# Designing a minibinder against a DUF2750 domain-containing protein

The target was a DUF2750 domain-containing protein from Actinomycetes, and the sequence used may represent one domain of it.

Target sequence: MTTPSAANSARFFTEAIRDGAVWTVRDADGMPAPMNASGERAMPFWSLRTRAERVREISPEYHPFEVVSIPLDDFQTKWLPGLSRDGLKVGVNWAGARATGYDLSPEEVETRLDIERASGGHPGIKRIEGTAGSLPLRHPSA

The binder was a 64-residue miniprotein with two helices followed by two strands.

Starting design: MSFAEFVAEVKRELRGLPLQEKLRLVVEAAKERLRENPIEGVDVVRIEVEDERGNSSVRYFEPP

Here is the predicted structure of the unmutated complex.
């Protein structure tokens, strides 16, 4: 039986590959990584802007944040490795007024993205080339 | 004084503040320190603060 959280998690990969981007939230202080019920921190990501905006609208905790996009290549080459190094989980397509859902390891997310890309995701869009004009993310060292 | 030592000192000066106010002030101090004393090779900064009850809050941000 597929739960709503599992269905939302599966759609994350299809939609992220199709669109070449993921979405997250930040405020003036930066991107949050709240603690989940298991006592682990997870940084939330959504595969559609509208999913993230819906959470902002219905979850009081998220009202003060703004929704921002991250190119999928940056997500895979910069964010996932950094989250792995810090021992964080990836919150995928959290939903509802309590903004909860499925939390995956960065390694699981990378594997699922690779599988989705290989199984005929969005043809002709393989990655977004990094550019000098983007605000680059480097490996954390502090 | 290293960045880590600077942040630790700021946290000590702000002991007793409500969690979110402490987070805001520590993040602001950290960003100002990094503007004045950039650290090469750092892509993302993590700031975590705790209150006296042990609740914690964290933010990740790119160096200014």
């Amino acid at each position: 039986m597929t739960t709503p959280s599992a269905a939302n998690s599966a759609r994350f990969f299809t939609e992220a590959i199709r669109d070449g981007a993921v979405w997250t939230v930040r405020d003036a202080d930066g991107m949050p990584a709240p603690m989940n019920a298991s006592g682990e921190r997870a940084m939330p990501f959504w595969s559609l802007r509208t999913r993230a905006e819906r959470v902002r609208e219905i979850s009081p905790e998220y009202h003060p944040f703004e929704v921002v996009s991250i190119p999928l290549d940056d997500f895979q080459t910069k964010w996932l490795p950094g989250l792995s190094r810090d021992g964080l989980k990836v919150g995928v397509n959290w939903a509802g007024a309590r903004a909860t859902g499925y939390d995956l390891s960065p390694e699981e997310v990378e594997t699922r993205l690779d599988i989705e890309r290989a199984s005929g995701g969005h043809p002709g869009i393989k990655r977004i080339e990094g550019t000098a004009g983007s605000l680059p993310l480097r490996h954390p060292s502090a | 004084m290293s960045f880590a030592e600077f942040v630790a000192e700021v946290k000590r000066e702000l002991r007793g503040l409500p969690l979110q106010e402490k987070l805001r002030l520590v993040v602001e101090a950290a960003k100002e320190r990094l503007r004045e004393n950039p650290i090469e090779g750092v892509d993302v900064v993590r700031i975590e603060v705790e209150d006296e009850r042990g609740n914690s809050s964290v933010r990740y941000f790119e160096p200014p």

The binding site had two main parts. One comprised the target's mostly loop segment from Asp27 to Ala33, together with Arg41, Met43 and Phe65. The other, largely helical, ran from Asp74 to Leu88 and mixed charged side chains with hydrophobic ones such as Trp79.

In the starting design, the binder's second strand lay along the first part, with binder Tyr60 forming a backbone hydrogen bond to target Met31 and reaching across to target Asp86 and Leu88. All structures and binding effects described here were computed, and experiments would be needed to confirm them.

## 1. Val58Ala

The Val58Ala variant was predicted to bind more weakly than the starting design. Binder Val58, on the second strand, rested against target Ala33 and Arg41, whereas alanine reached only Arg41. Removing two methyl groups probably loosened the packing there.

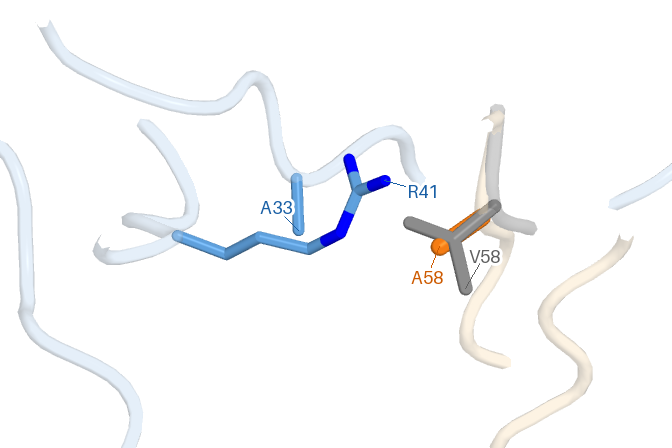
Val58Ala beside target Ala33 and Arg41, with the old side chain in gray, the new one in orange and target residues in blue. Throughout, dashed lines are the polar contacts of just the one model drawn; the text goes by what most predictions agree on, which may be fewer bonds.

## 2. Arg59Asn

With Arg59Asn, computed binding went down sharply. Binder Arg59, also on the second strand, formed a salt bridge with target Asp27 and lay against target Asp29, Gly30, Met31, Pro32 and Phe65. With asparagine, the binder could not be placed reliably on the target. A short, neutral amide presumably replaced neither the charge nor the reach of arginine.

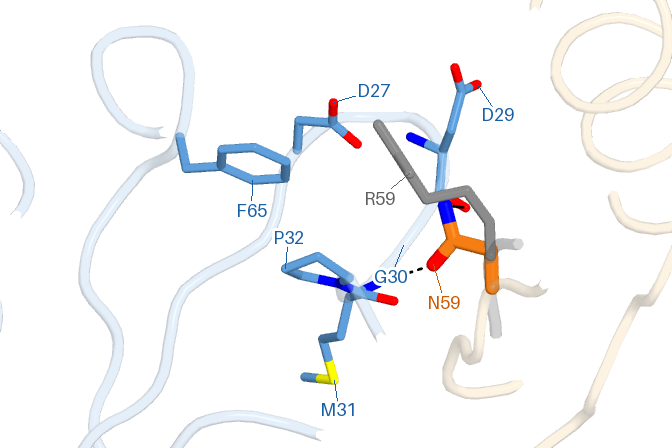
Arg59Asn with target Asp27, Asp29 to Pro32, and Phe65.

## 3. Arg59Val

Arg59Val was predicted to be strongly deleterious. No dependable bound arrangement emerged, so valine's contacts could not be assigned. Valine generally suits strands, but it cannot form a salt bridge with target Asp27 and was probably too short to cover the neighboring loop.

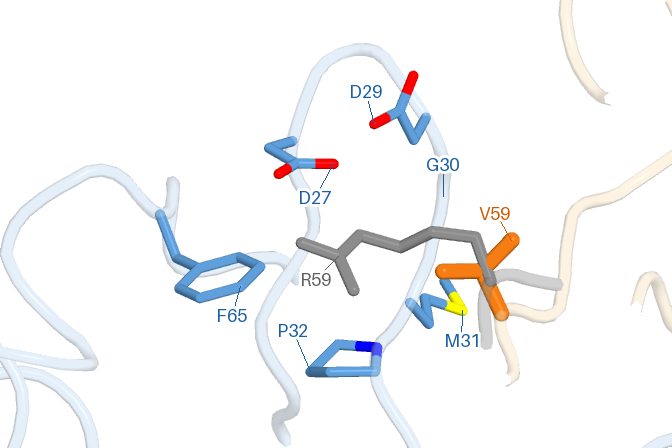
Arg59Val shown with target Asp27, Met31, Pro32 and Phe65.

## 4. Arg59Leu

The Arg59Leu variant was predicted to bind much more weakly, and its position on the target was uncertain. Leucine offered a longer hydrophobic side chain than valine, but still no positive charge. This suggested that nonpolar bulk was a poor substitute for arginine beside the target's acidic Asp27 and Asp29.

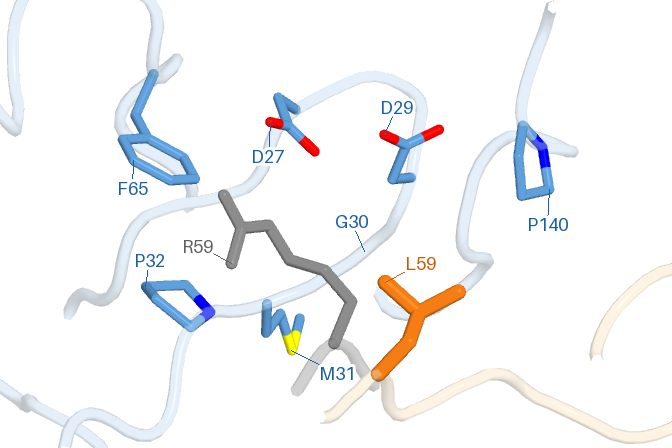
Arg59Leu with target Asp27, Asp29 to Pro32, Phe65 and Pro140.

## 5. Leu23Tyr

Computed binding fell steeply with Leu23Tyr. Binder Leu23, in the second helix, only grazed target Asp29, yet the tyrosine variant had no well-defined binding mode. Losing so slight a contact hardly explained the result. The larger aromatic ring may have crowded the target loop or disturbed the binder's own packing.

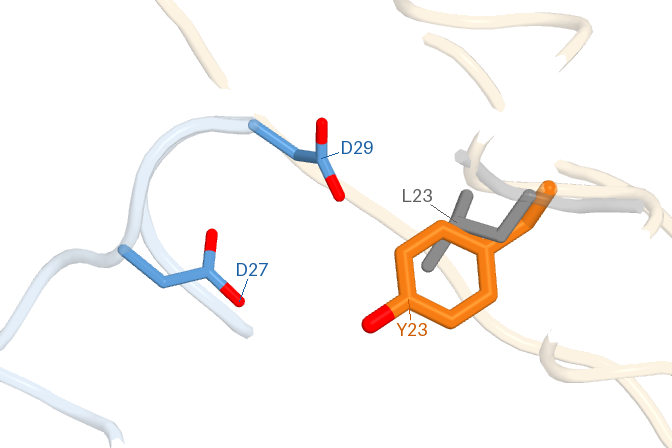
Leu23Tyr near target Asp27 and Asp29.

## 6. Val42Phe

Val42Phe was predicted to be deleterious. Neither valine nor phenylalanine at this binder loop position made a lasting contact with the target, but the binder shifted on the site. The effect may have been indirect, with the loop adjusting to accommodate the ring.

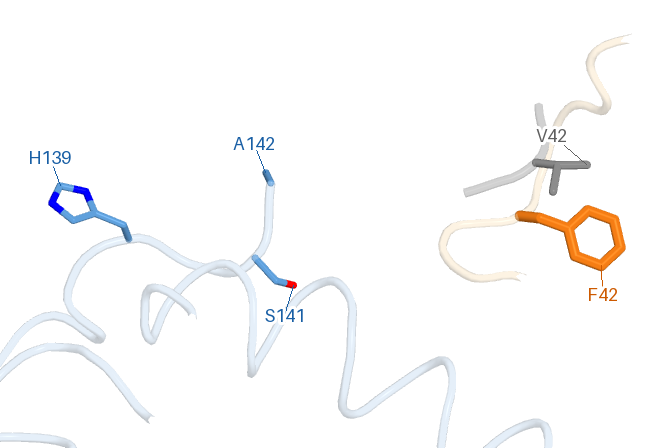
Val42Phe with target His139, Ser141 and Ala142.

## 7. Lys11Ala and Asp43Glu

Together, Lys11Ala and Asp43Glu were predicted to be neutral. Binder position 11, in the first helix, had no consistent target contact before or after. In the binder's loop, Glu43 reached target Lys78, which the shorter aspartate had not. The added contact brought no net gain for the pair, and neither change was kept.

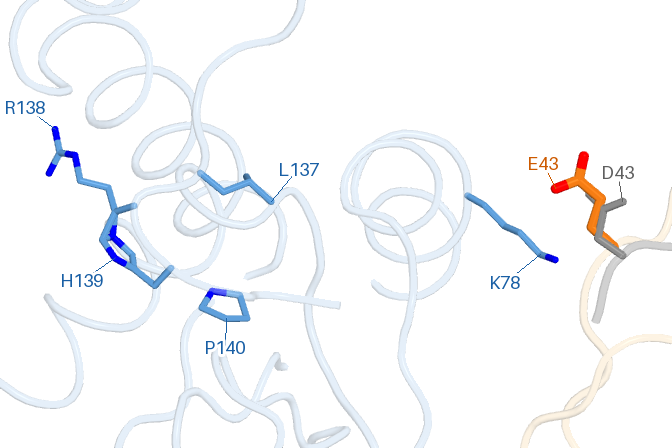
Asp43Glu with target Lys78 and Leu137 to Pro140.

## 8. Val58Met and Arg59Leu

Combining Val58Met with Arg59Leu sent computed binding far down. The original second-strand residues had engaged target Ala33, Arg41 and the region around Asp27, while the variant gave no trustworthy complex. Arg59Leu had caused a large predicted loss alone, so methionine evidently did not rescue it, although its own effect could not be separated.

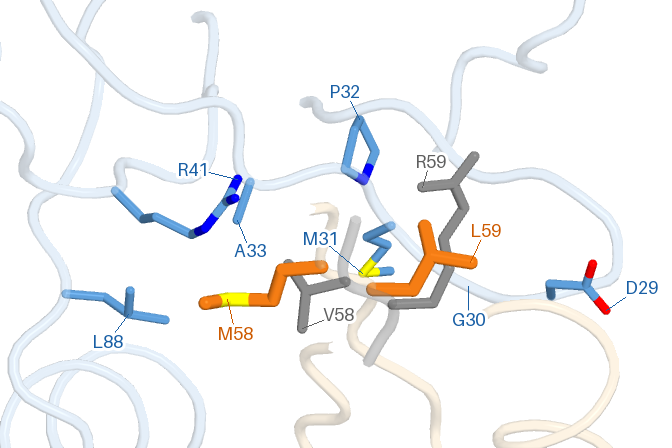
Val58Met and Arg59Leu with target Asp29 to Ala33, Arg41 and Leu88.

## 9. Asp43Trp and Val58Gln

The variant carrying Asp43Trp and Val58Gln was predicted to bind far more weakly. Binder Asp43 had lacked a regular target partner, while Val58 had touched target Ala33 and Arg41. The new complex was too uncertain to interpret. Polar glutamine may have fitted poorly beside Ala33, or tryptophan may have distorted the binder's loop, but neither change was tested alone.

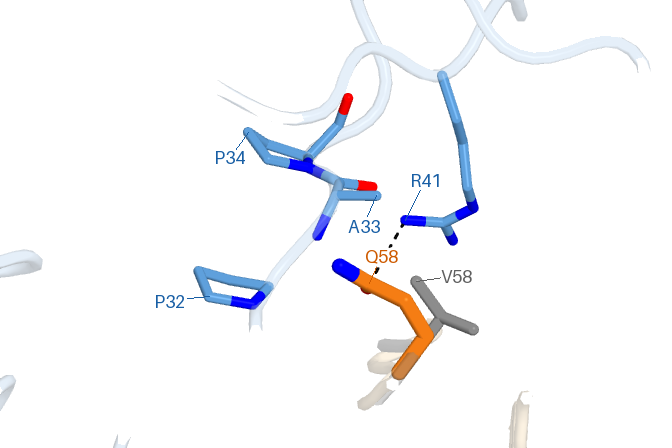
Val58Gln with target Pro32, Ala33, Pro34 and Arg41.

## 10. Val27His

Val27His left computed binding about the same. Binder Val27, in the second helix, leaned on target Asp29, and histidine kept that contact while adding a hydrogen bond to it. Binder Leu23 also settled against Asp29.

However, binder Lys31 lost its hydrogen bond to the backbone of target Ala28, and binder Val58 lost contact with target Ala33. The gains and losses plausibly cancelled, and the starting design remained the best design so far.

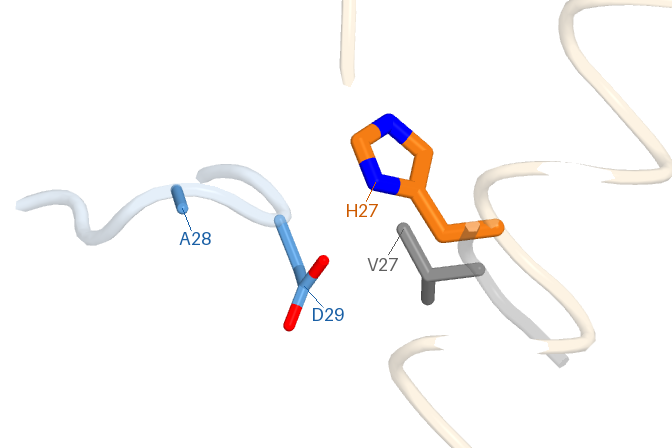
Val27His beside target Ala28 and Asp29.

## 11. Gly41Glu and Val42Ile

With Gly41Glu and Val42Ile, the binder was predicted to bind more tightly. Neither original loop residue had engaged the target consistently. Now binder Ile42 packed against target His139, and binder Glu41 brushed target Arg138, both near the target's C-terminus.

Isoleucine may have added useful reach without the bulk of the phenylalanine tried earlier, and replacing glycine may have steadied the loop. The credit could not be divided between them. Both changes were carried forward in the new best design so far.

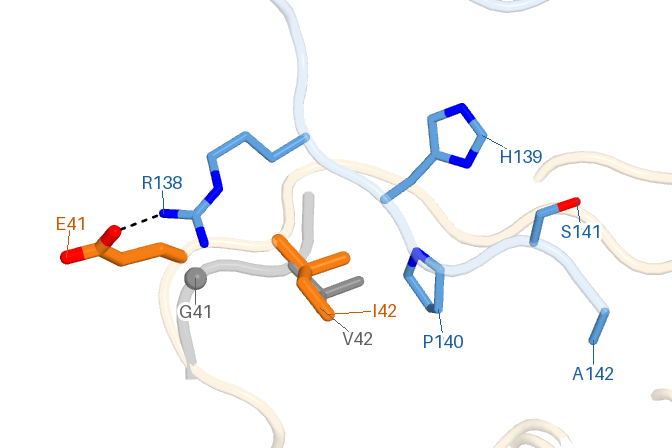
Gly41Glu and Val42Ile with target Arg138 to Ala142.

## 12. Glu48Trp

Glu48Trp was predicted to be strongly deleterious relative to the best design so far. Binder Glu48, on the first strand, had formed a salt bridge with target Arg41. Trp48 instead made a backbone-to-backbone hydrogen bond with target Ala142.

Binder Ser56 also gained a backbone hydrogen bond to target Arg41, and binder Arg46 no longer sat close to that like charge. These apparent benefits did not compensate, suggesting that the salt bridge mattered, that the large indole fitted poorly, or both.

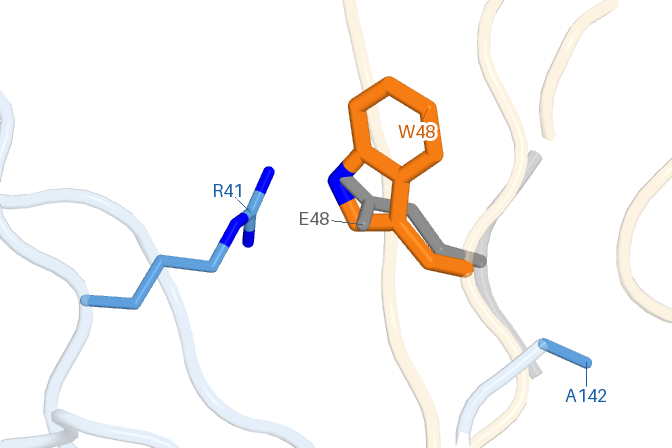
Glu48Trp with target Arg41 and Ala142.

## 13. Ile47Phe

Computed binding went down with Ile47Phe. Neither residue at this first-strand position kept up a contact with the target. Elsewhere, binder Leu23 came against target Asp29, binder Val44 gained a backbone hydrogen bond to target Arg85, and binder Glu62 approached the likewise negative target Asp74. These mixed effects gave no clear explanation, though the ring may have altered packing within the binder.

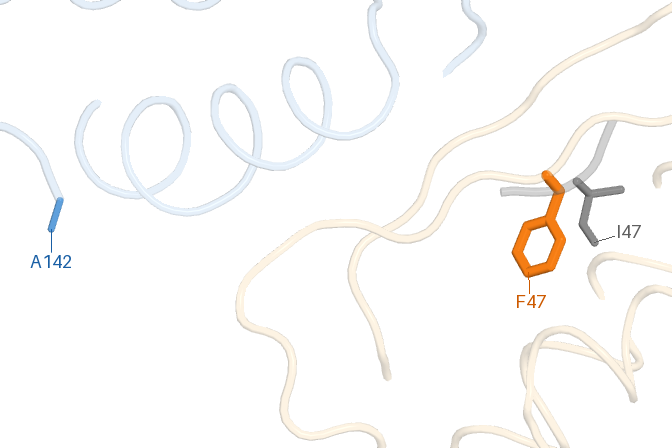
Ile47Phe with target Ala142.

## 14. Glu41Pro

The Glu41Pro variant was predicted to bind much more tightly. Binder Glu41 had only skimmed target Arg138, and proline had no persistent target contact. Binder Val44 gained a backbone hydrogen bond to target Arg85, while binder Glu62 hydrogen-bonded to target Trp79 and came near the like charge of target Asp74.

The Arg85 and Asp74 contacts had also appeared with Ile47Phe, so they were unlikely to explain the gain alone. Because proline restricts the backbone, it may have held the loop in a shape suited to the target. Pro41 joined Ile42 in the best design so far.

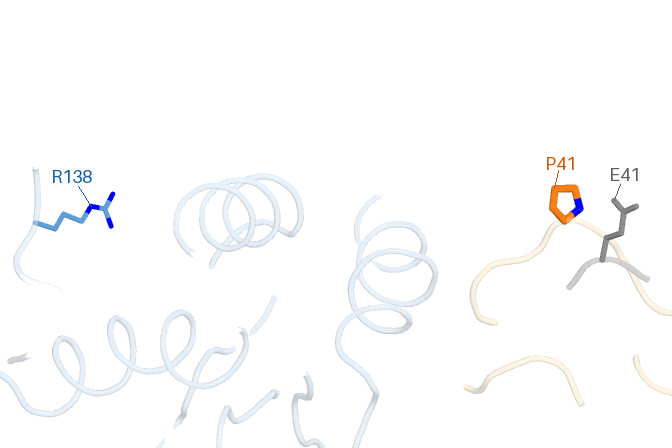
Glu41Pro with target Arg138.

## 15. Arg46Leu and Val58Ala

The pairing of Arg46Leu and Val58Ala was predicted to be neutral. On the binder's first strand, Leu46 preserved the packing against target Asp86 and removed a positive charge near target Arg41. Binder Ala58 touched Arg41 as valine had, and binder Glu48 gained packing against it. Meanwhile, binder Arg59 lost contact with target Pro32, and binder Glu62 lost its hydrogen bond to target Trp79.

Val58Ala alone had lowered computed binding in the starting design. Here, relief of charge repulsion may have offset that cost, or the cost may have been smaller because Val58 no longer touched target Ala33. Neither change was kept.

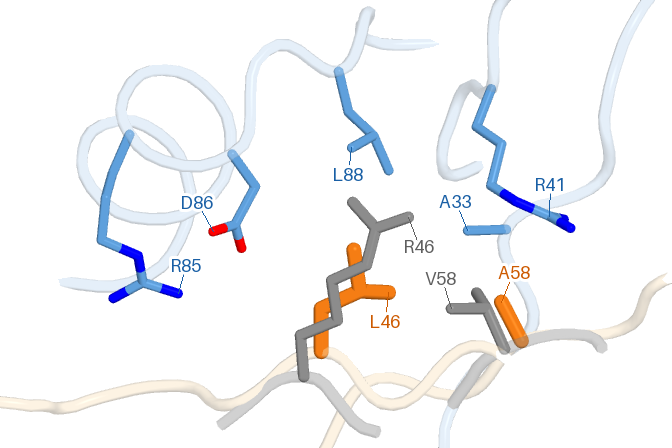
Arg46Leu and Val58Ala with target Ala33, Arg41, Arg85, Asp86 and Leu88.

## 16. Arg59Gln

Arg59Gln drove computed binding steeply down. Where binder Arg59 had paired with target Asp27 and covered the adjacent loop and Phe65, glutamine left the binder without a credible placement. Although longer than asparagine, it was still neutral and shorter than arginine, again pointing to a need for charge, reach or both.

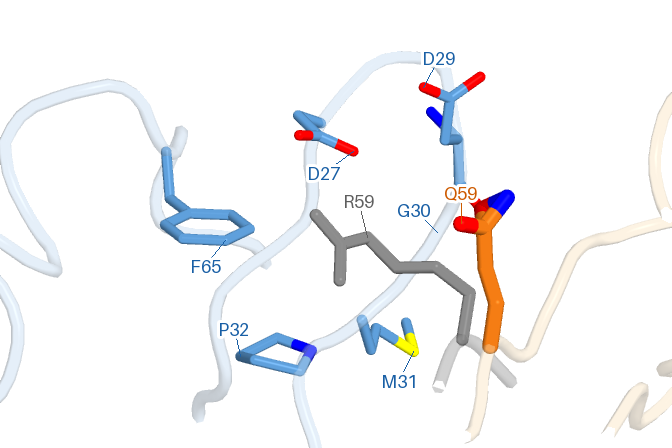
Arg59Gln with target Asp27, Asp29 to Pro32, and Phe65.

## The final design

The best design overall was variant 14, which differed from the start by Gly41Pro and Val42Ile. It was predicted to bind much more tightly than the starting design, and its interface was modelled with confidence.

Final sequence: MSFAEFVAEVKRELRGLPLQEKLRLVVEAAKERLRENPIEPIDVVRIEVEDERGNSSVRYFEPP

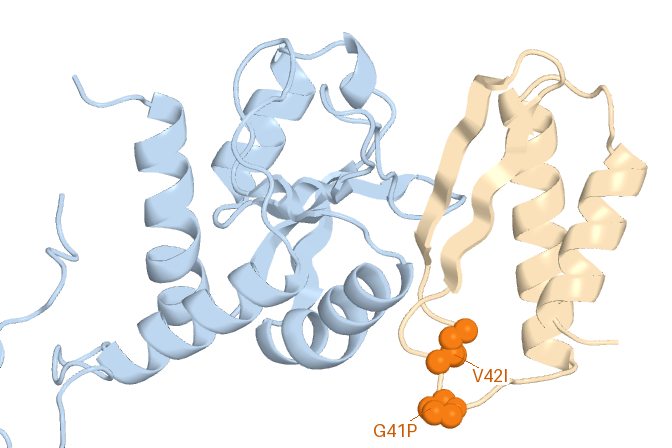
The whole final complex, with the target in pale blue, the binder in pale orange and the side chains changed by Gly41Pro and Val42Ile as orange spheres.

## What this target wanted from a binder

The predictions most clearly favored arginine at binder position 59, where a long, positive side chain paired with target Asp27 and lay along the adjoining loop. They also favored keeping acidic Glu48 opposite target Arg41, and valine at position 58, although alanine was tolerated there alongside Leu46. In the binder's loop, the preferred combination was rigid Pro41 with aliphatic Ile42, possibly for its effect on loop shape.

Other binder positions carried the modelled interface but were never varied. Aromatic Tyr60 hydrogen-bonded to the target's Met31 backbone and to Asp86 while nestling among Met43, Trp79, Leu83 and Leu88. Nonpolar Val44 rested on target Trp79 and Gly82, and acidic Glu62 formed a salt bridge with target Lys78. Binder Lys31 and Ser56 supplied hydrogen bonds to target Ala28 and Arg41, respectively.

The predictions argued against shorter, uncharged residues at binder position 59, whether polar or hydrophobic. They also disfavored the bulky aromatic residues tried at binder positions 23, 42, 47 and 48, even where the original side chain had made little or no contact with the target.